User: How does a small protein hold on to a site made of exposed leucines and tryptophans, a glycine- and proline-rich turn, and a scattering of charges? It has to cover greasy surface while giving the polar groups it buries suitable partners. The target is a putative toxin-antitoxin system toxin component of the PIN family, from Cyanophyceae, and the binder is a 64-residue, three-helix miniprotein.

Target: MNVVIDTNIWVSGLLWGGPPGQGLQLARQGQITAYTSPAQLEELARTFNKPKLQPKLRQLGIAADSAIGAVREATQVIAAPILPIDRLRDPDDASILAIAIAATADSLISGDLDLLTLTEISGVPILTPQDFLVRYFPSP

Starting binder: QFSEESKAYWRRVGKNASEGDPEAAKYYAKYRAAKTEEERRRALREFERWERRFLGDYDDDEDQ

Expert: Every structure and outcome here is computed, so higher or lower affinity reflects a prediction and never a measurement. In the starting model, binder helix 1 lies across target L14, L24 and A70, while helices 2 and 3 surround target W16 and reach target P20, L113 and T128. Each candidate is made from, and compared with, the best design so far, the incumbent.

User: What happens with R12Y/W50V, in helices 1 and 3?

Expert: Predicted affinity is much lower. In the incumbent, binder R12 rests against target L14, L60 and I62, and binder W50 against target W16. The candidate has no reliable placement, so its contacts are unknown. A rigid ring may fit poorly where flexible arginine lies, or valine may leave W16 exposed; the effects cannot be separated.

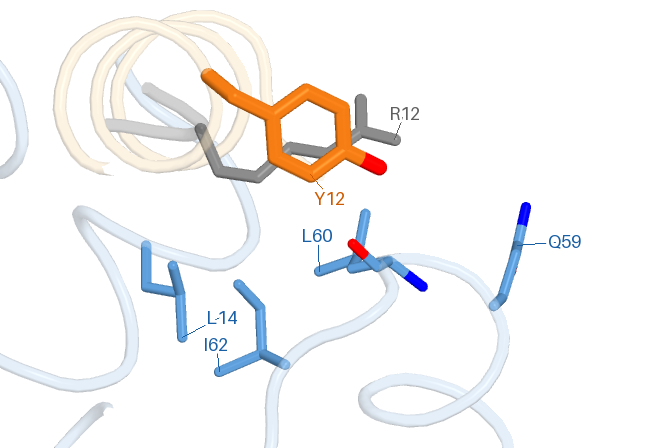
R12Y laid onto the earlier pose, with the old side chain gray, the new one orange, and target L14, Q59, L60 and I62 blue. Each close-up shows one of several predicted models, with close polar atoms joined by dashes; the text counts only contacts that most of the models share.

User: And Y28F/F47D, in helices 2 and 3?

Expert: This also gives far lower predicted affinity. Binder Y28 hydrogen-bonds to the backbone of target G17 and covers G18, P19 and P20, while binder F47 touches target W16. No dependable pose emerges. Phenylalanine lacks the hydroxyl and aspartate brings charge to an aromatic cluster, so either could contribute.

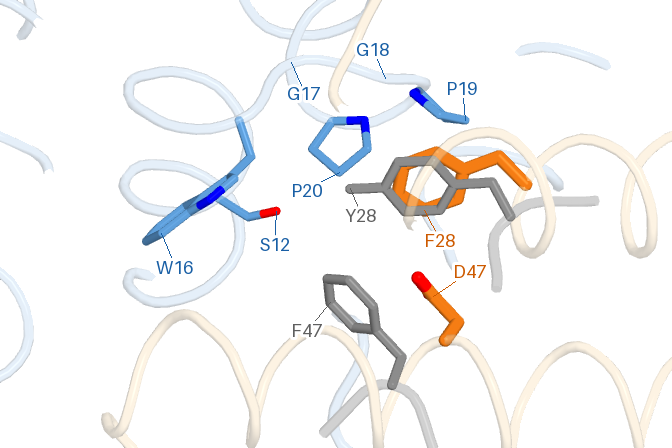
Y28F/F47D beside target S12 and the stretch from W16 to P20.

User: What about F2D, in the opening loop?

Expert: Predicted affinity is lower. Binder F2 lies against target R28, E73 and A74, whereas aspartate only grazes E73. A short acid probably covers less surface and makes a poor neighbour for glutamate.

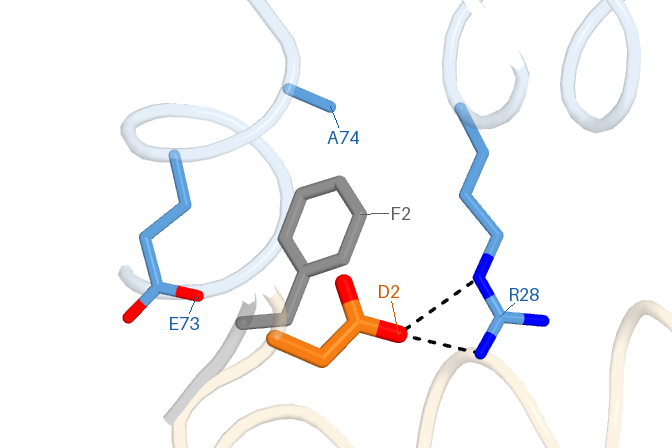
F2D near target R28, E73 and A74.

User: How does W10F/L44Q fare, in helices 1 and 3?

Expert: It lowers predicted affinity. Binder F10 keeps the tryptophan's partners, target W10, L24, R28, A70 and A74, and adds a backbone hydrogen bond to Q25. Binder Q44 stays on target L113 but trades T128 for a hydrogen bond to the G111 backbone. Binder E48 also nears the like-charged target D112. A smaller ring, lost leucine packing or repulsion might outweigh the new bonds.

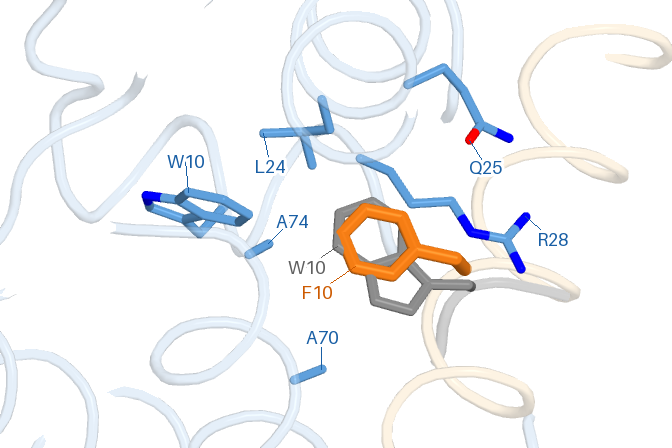
W10F among target W10, L24, Q25, R28, A70 and A74.

User: What does A24Y do in helix 2?

Expert: Predicted affinity drops sharply. Binder A24 touches target W16, and tyrosine reaches P20 as well. However, binder Y28 loses its hydrogen bond to target G17 and its contact with G18, suggesting that the added bulk displaces a neighbour.

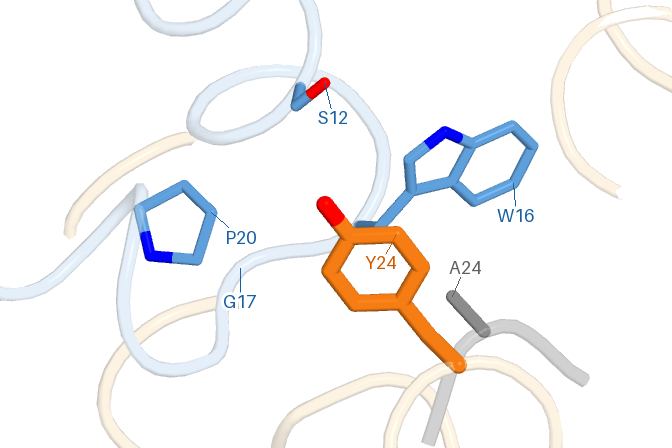
A24Y beside target W16, G17 and P20.

User: And D61M, in the tail?

Expert: Predicted affinity is about the same. Neither side chain makes lasting contact with the target, which probably explains the indifference. The starting design remains the incumbent.

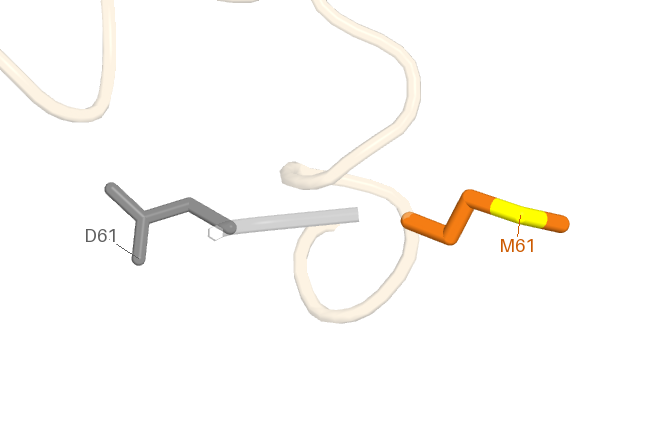
D61M with the old binder laid onto the new pose and no target residue near enough to draw.

User: What comes of R12K/N16L, both in helix 1?

Expert: Much lower predicted affinity, with no trustworthy pose. Binder N16 normally hydrogen-bonds to the backbone of target L14 and L15, which a leucine side chain cannot do. Lysine keeps the charge of binder R12 but alters its shape. Neither change is isolated.

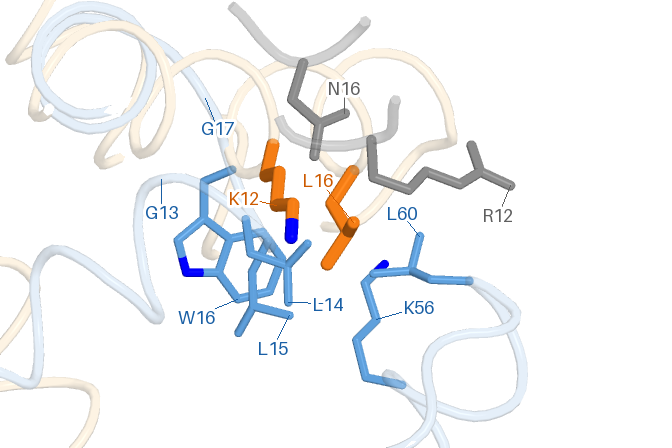
R12K/N16L laid onto the earlier pose, near target L14, L15, W16 and L60.

User: What about Y28M?

Expert: Predicted affinity is lower. Methionine retains target P20 but gives up G18, P19 and the hydrogen bond to G17. A flexible chain seems to cover this turn less well than a flat ring.

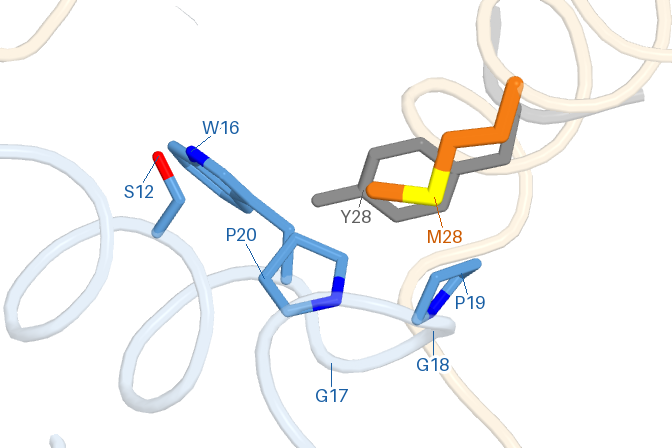
Y28M beside target G17, G18, P19 and P20.

User: And Q1W/Y28T?

Expert: Here predicted affinity is far lower, and the binder cannot be placed with confidence. Binder Q1, at the chain's tip, has no persistent contact to lose. That casts suspicion on putting short threonine in place of the ring over target P19 and P20, although this pair cannot establish it.

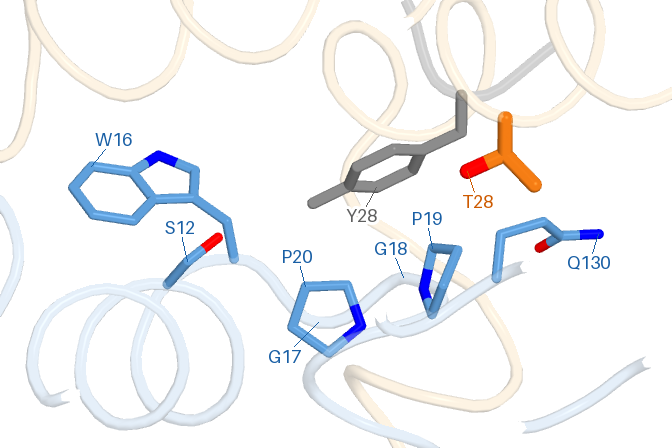
Y28T near target G17, P19, P20 and Q130.

User: How about W10I/E51L, in helices 1 and 3?

Expert: Predicted affinity falls a long way. Binder W10 spans the patch around target L24 and A70, and binder E51 hydrogen-bonds to target S12 and W16. The candidate's pose is uncertain, but isoleucine offers less surface and leucine cannot make those bonds, so both changes may hurt.

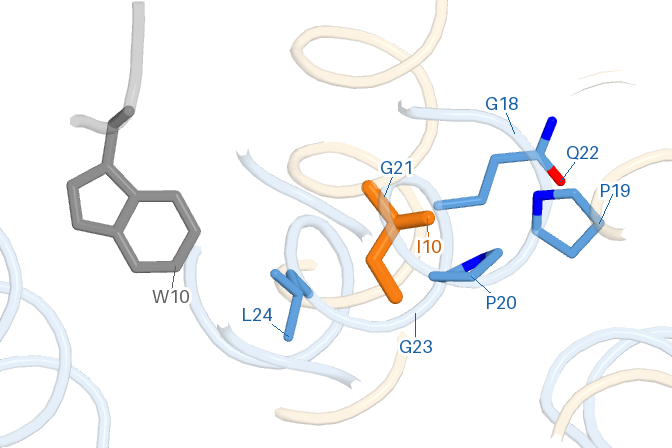
W10I laid onto the earlier pose, with target residues G18 through L24.

User: What does Y9F do in helix 1?

Expert: Predicted affinity is higher, and this candidate becomes the incumbent. The hydrogen bond to the backbone of target W10 disappears, but the ring keeps target L14, A67 and A70 and reaches L24. Binder R12 also gains a hydrogen bond to the target L14 backbone. In such a greasy pocket, stripping water from a hydroxyl may cost more than its bond repays.

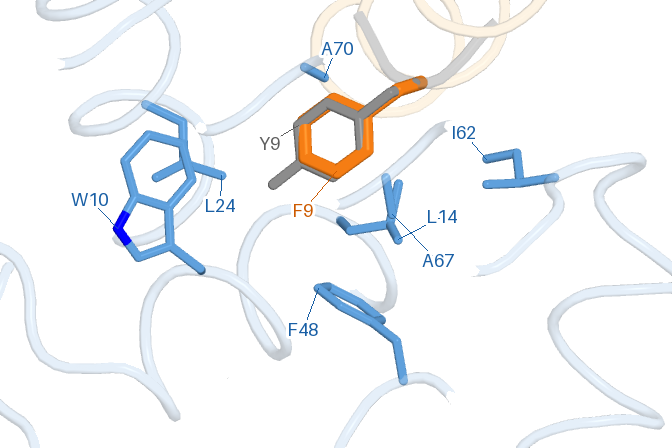
Y9F among target W10, L14, L24, A67 and A70.

User: With F9 in place, what about R12M/G56K?

Expert: Predicted affinity is much lower. Binder R12 hydrogen-bonds to the backbone of target L14 and L15; methionine loses those bonds and touches L60 and I62. Binder position 56, in the loop after helix 3, only brushes target K52 before and after.

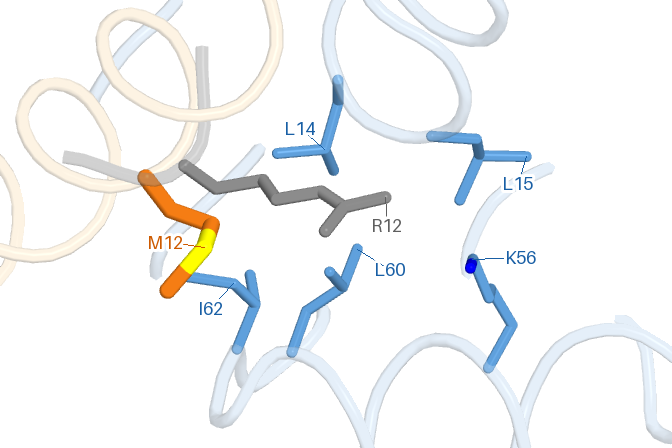
R12M near target L14, L15, K56, L60 and I62.

User: And R12M alone?

Expert: Predicted affinity is lower, though less severely. Methionine leaves target L14, L15 and L60 for G61 and I62, and binder A17 loses its backbone hydrogen bond to target Q22. The comparison suggests that G56K adds harm alongside M12, perhaps through lost glycine flexibility or a positive charge near target K52.

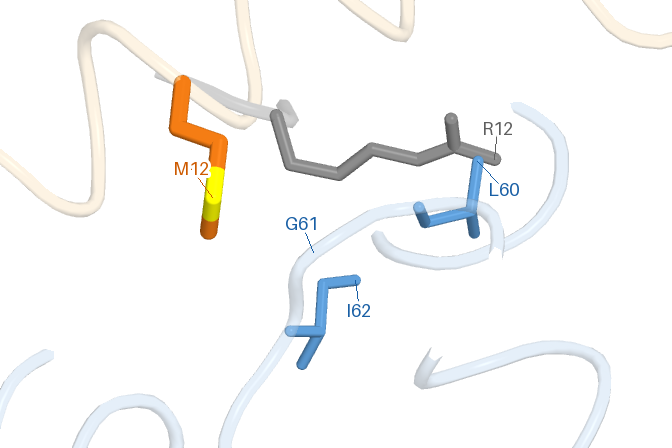
R12M with the old binder laid onto the new pose, near target L60, G61 and I62.

User: What happens with R41M, in helix 3?

Expert: Predicted affinity is essentially unchanged, so the incumbent stays. Both side chains lean on target L113, suggesting that this contact needs no charge. A new salt bridge between binder D59 and target K52 brings no evident benefit.

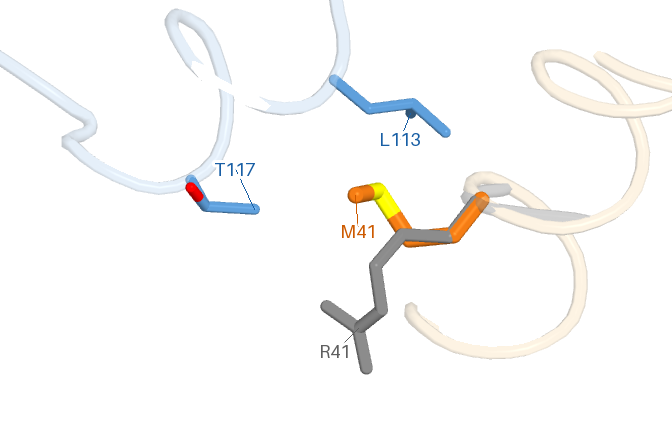
R41M beside target L113 and T117.

User: What about Y28T by itself?

Expert: It makes predicted affinity far lower. Tyrosine covers target G17 through P20 and bonds to the G17 backbone, while threonine reaches only P19. This change is thus damaging without Q1W, probably because it leaves the turn largely uncovered.

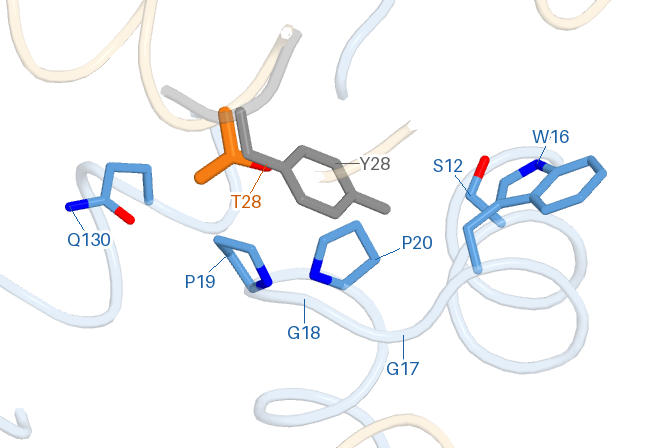
Y28T beside target G17, G18, P19 and P20.

User: How does R12M/A17T fare, both in helix 1?

Expert: Predicted affinity is higher, and both changes join Y9F in the incumbent. Binder M12 lies on target L14 and L60, without arginine's backbone bonds or its charge near target K56. Binder T17 nestles against target G21 and Q22, replacing alanine's Q25 contact and backbone bonds to G18 and Q22. Binder N16 takes up the bonds to target L14 and L15, although binder Y28 loses its bond to G17. Since R12M alone is unfavorable, A17T makes the difference here, possibly by seating the helix better. Its effect without M12 is unknown.

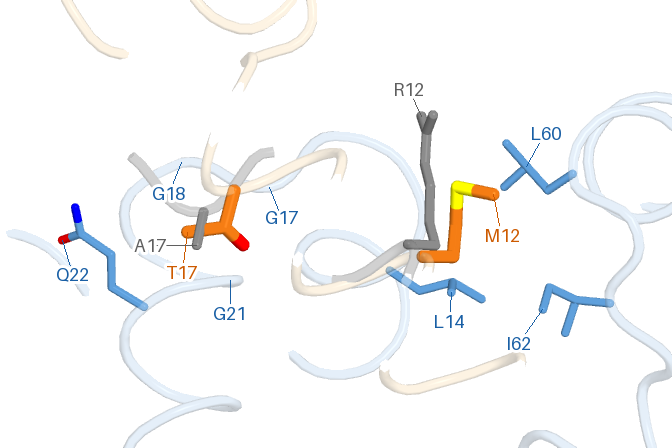
R12M/A17T near target L14, G21, Q22 and L60.

User: What does V13Y do in helix 1?

Expert: Predicted affinity is lower. Binder V13 touches target L14 and L24. Tyrosine keeps L14, reaches Q25 and hydrogen-bonds to the G13 backbone, but binder W10 loses target W10, L24 and A74. The larger residue appears to lever its neighbour away.

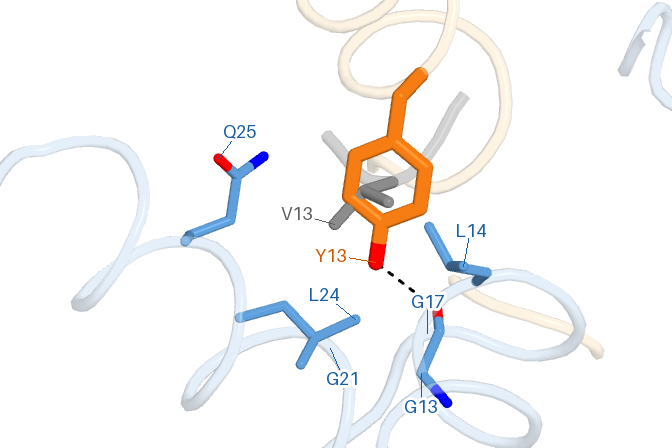
V13Y among target G13, L14, L24 and Q25.

User: And F9M?

Expert: That leaves predicted affinity much lower. Methionine keeps target L14, A67 and A70 and adds I62, so its own contacts do not explain the drop. Nearby, binder W10, M12 and V13 lose target W10, L14 and L24 respectively, hinting that a ring at position 9 supports this whole helix face.

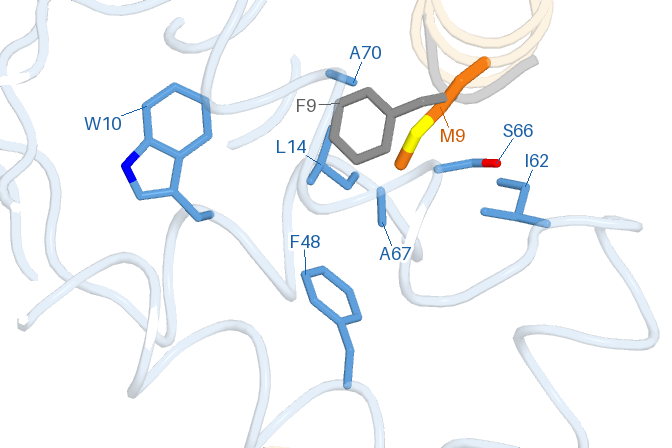
F9M among target W10, L14, I62, A67 and A70.

User: Which design is best overall?

Expert: The incumbent carrying Y9F/R12M/A17T. Its predicted affinity is much higher than that of the starting design, and its interface is modelled with confidence.

Final binder: QFSEESKAFWRMVGKNTSEGDPEAAKYYAKYRAAKTEEERRRALREFERWERRFLGDYDDDEDQ

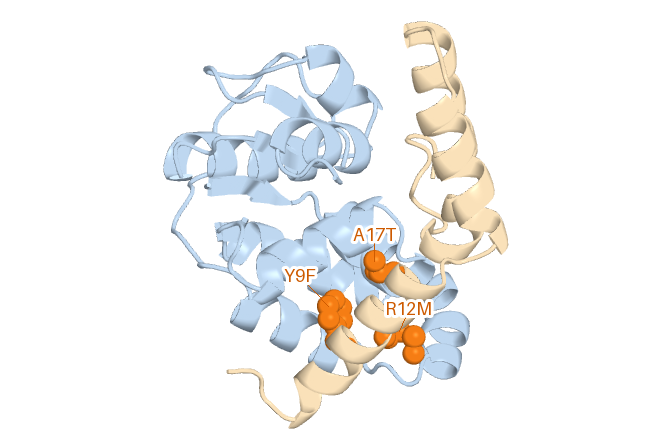
The final complex, with the target pale blue, the binder pale orange and the side chains of Y9F/R12M/A17T as orange spheres.

User: So what does this target want from a binder?

Expert: The predictions favor a closely fitted, largely nonpolar face on helix 1. Binder position 9 prefers phenylalanine to tyrosine or methionine against target L14, A67 and A70, with a broad W10 and a compact V13 beside it. Binder M12 is favored in company with T17, which sits on target G21 and Q22, but not alone.

On helix 2, they favor a small A24 and the ring of Y28 over the target's glycine-proline turn, where coverage may matter more than the hydroxyl's bond. Binder F47, W50 and F54 enclose target W16, while binder N16 and E51 supply hydrogen bonds nearby. These are sensible to keep, although F54 is untested and the others, like binder W10, change only in pairs. Binder positions 41 and 61 accept methionine without gain.

The predictions argue against shrinking the aromatic contacts, crowding binder positions 13 and 24, or placing an acid beside target E73. An added hydrogen bond is no assurance of higher predicted affinity when the packing around it suffers.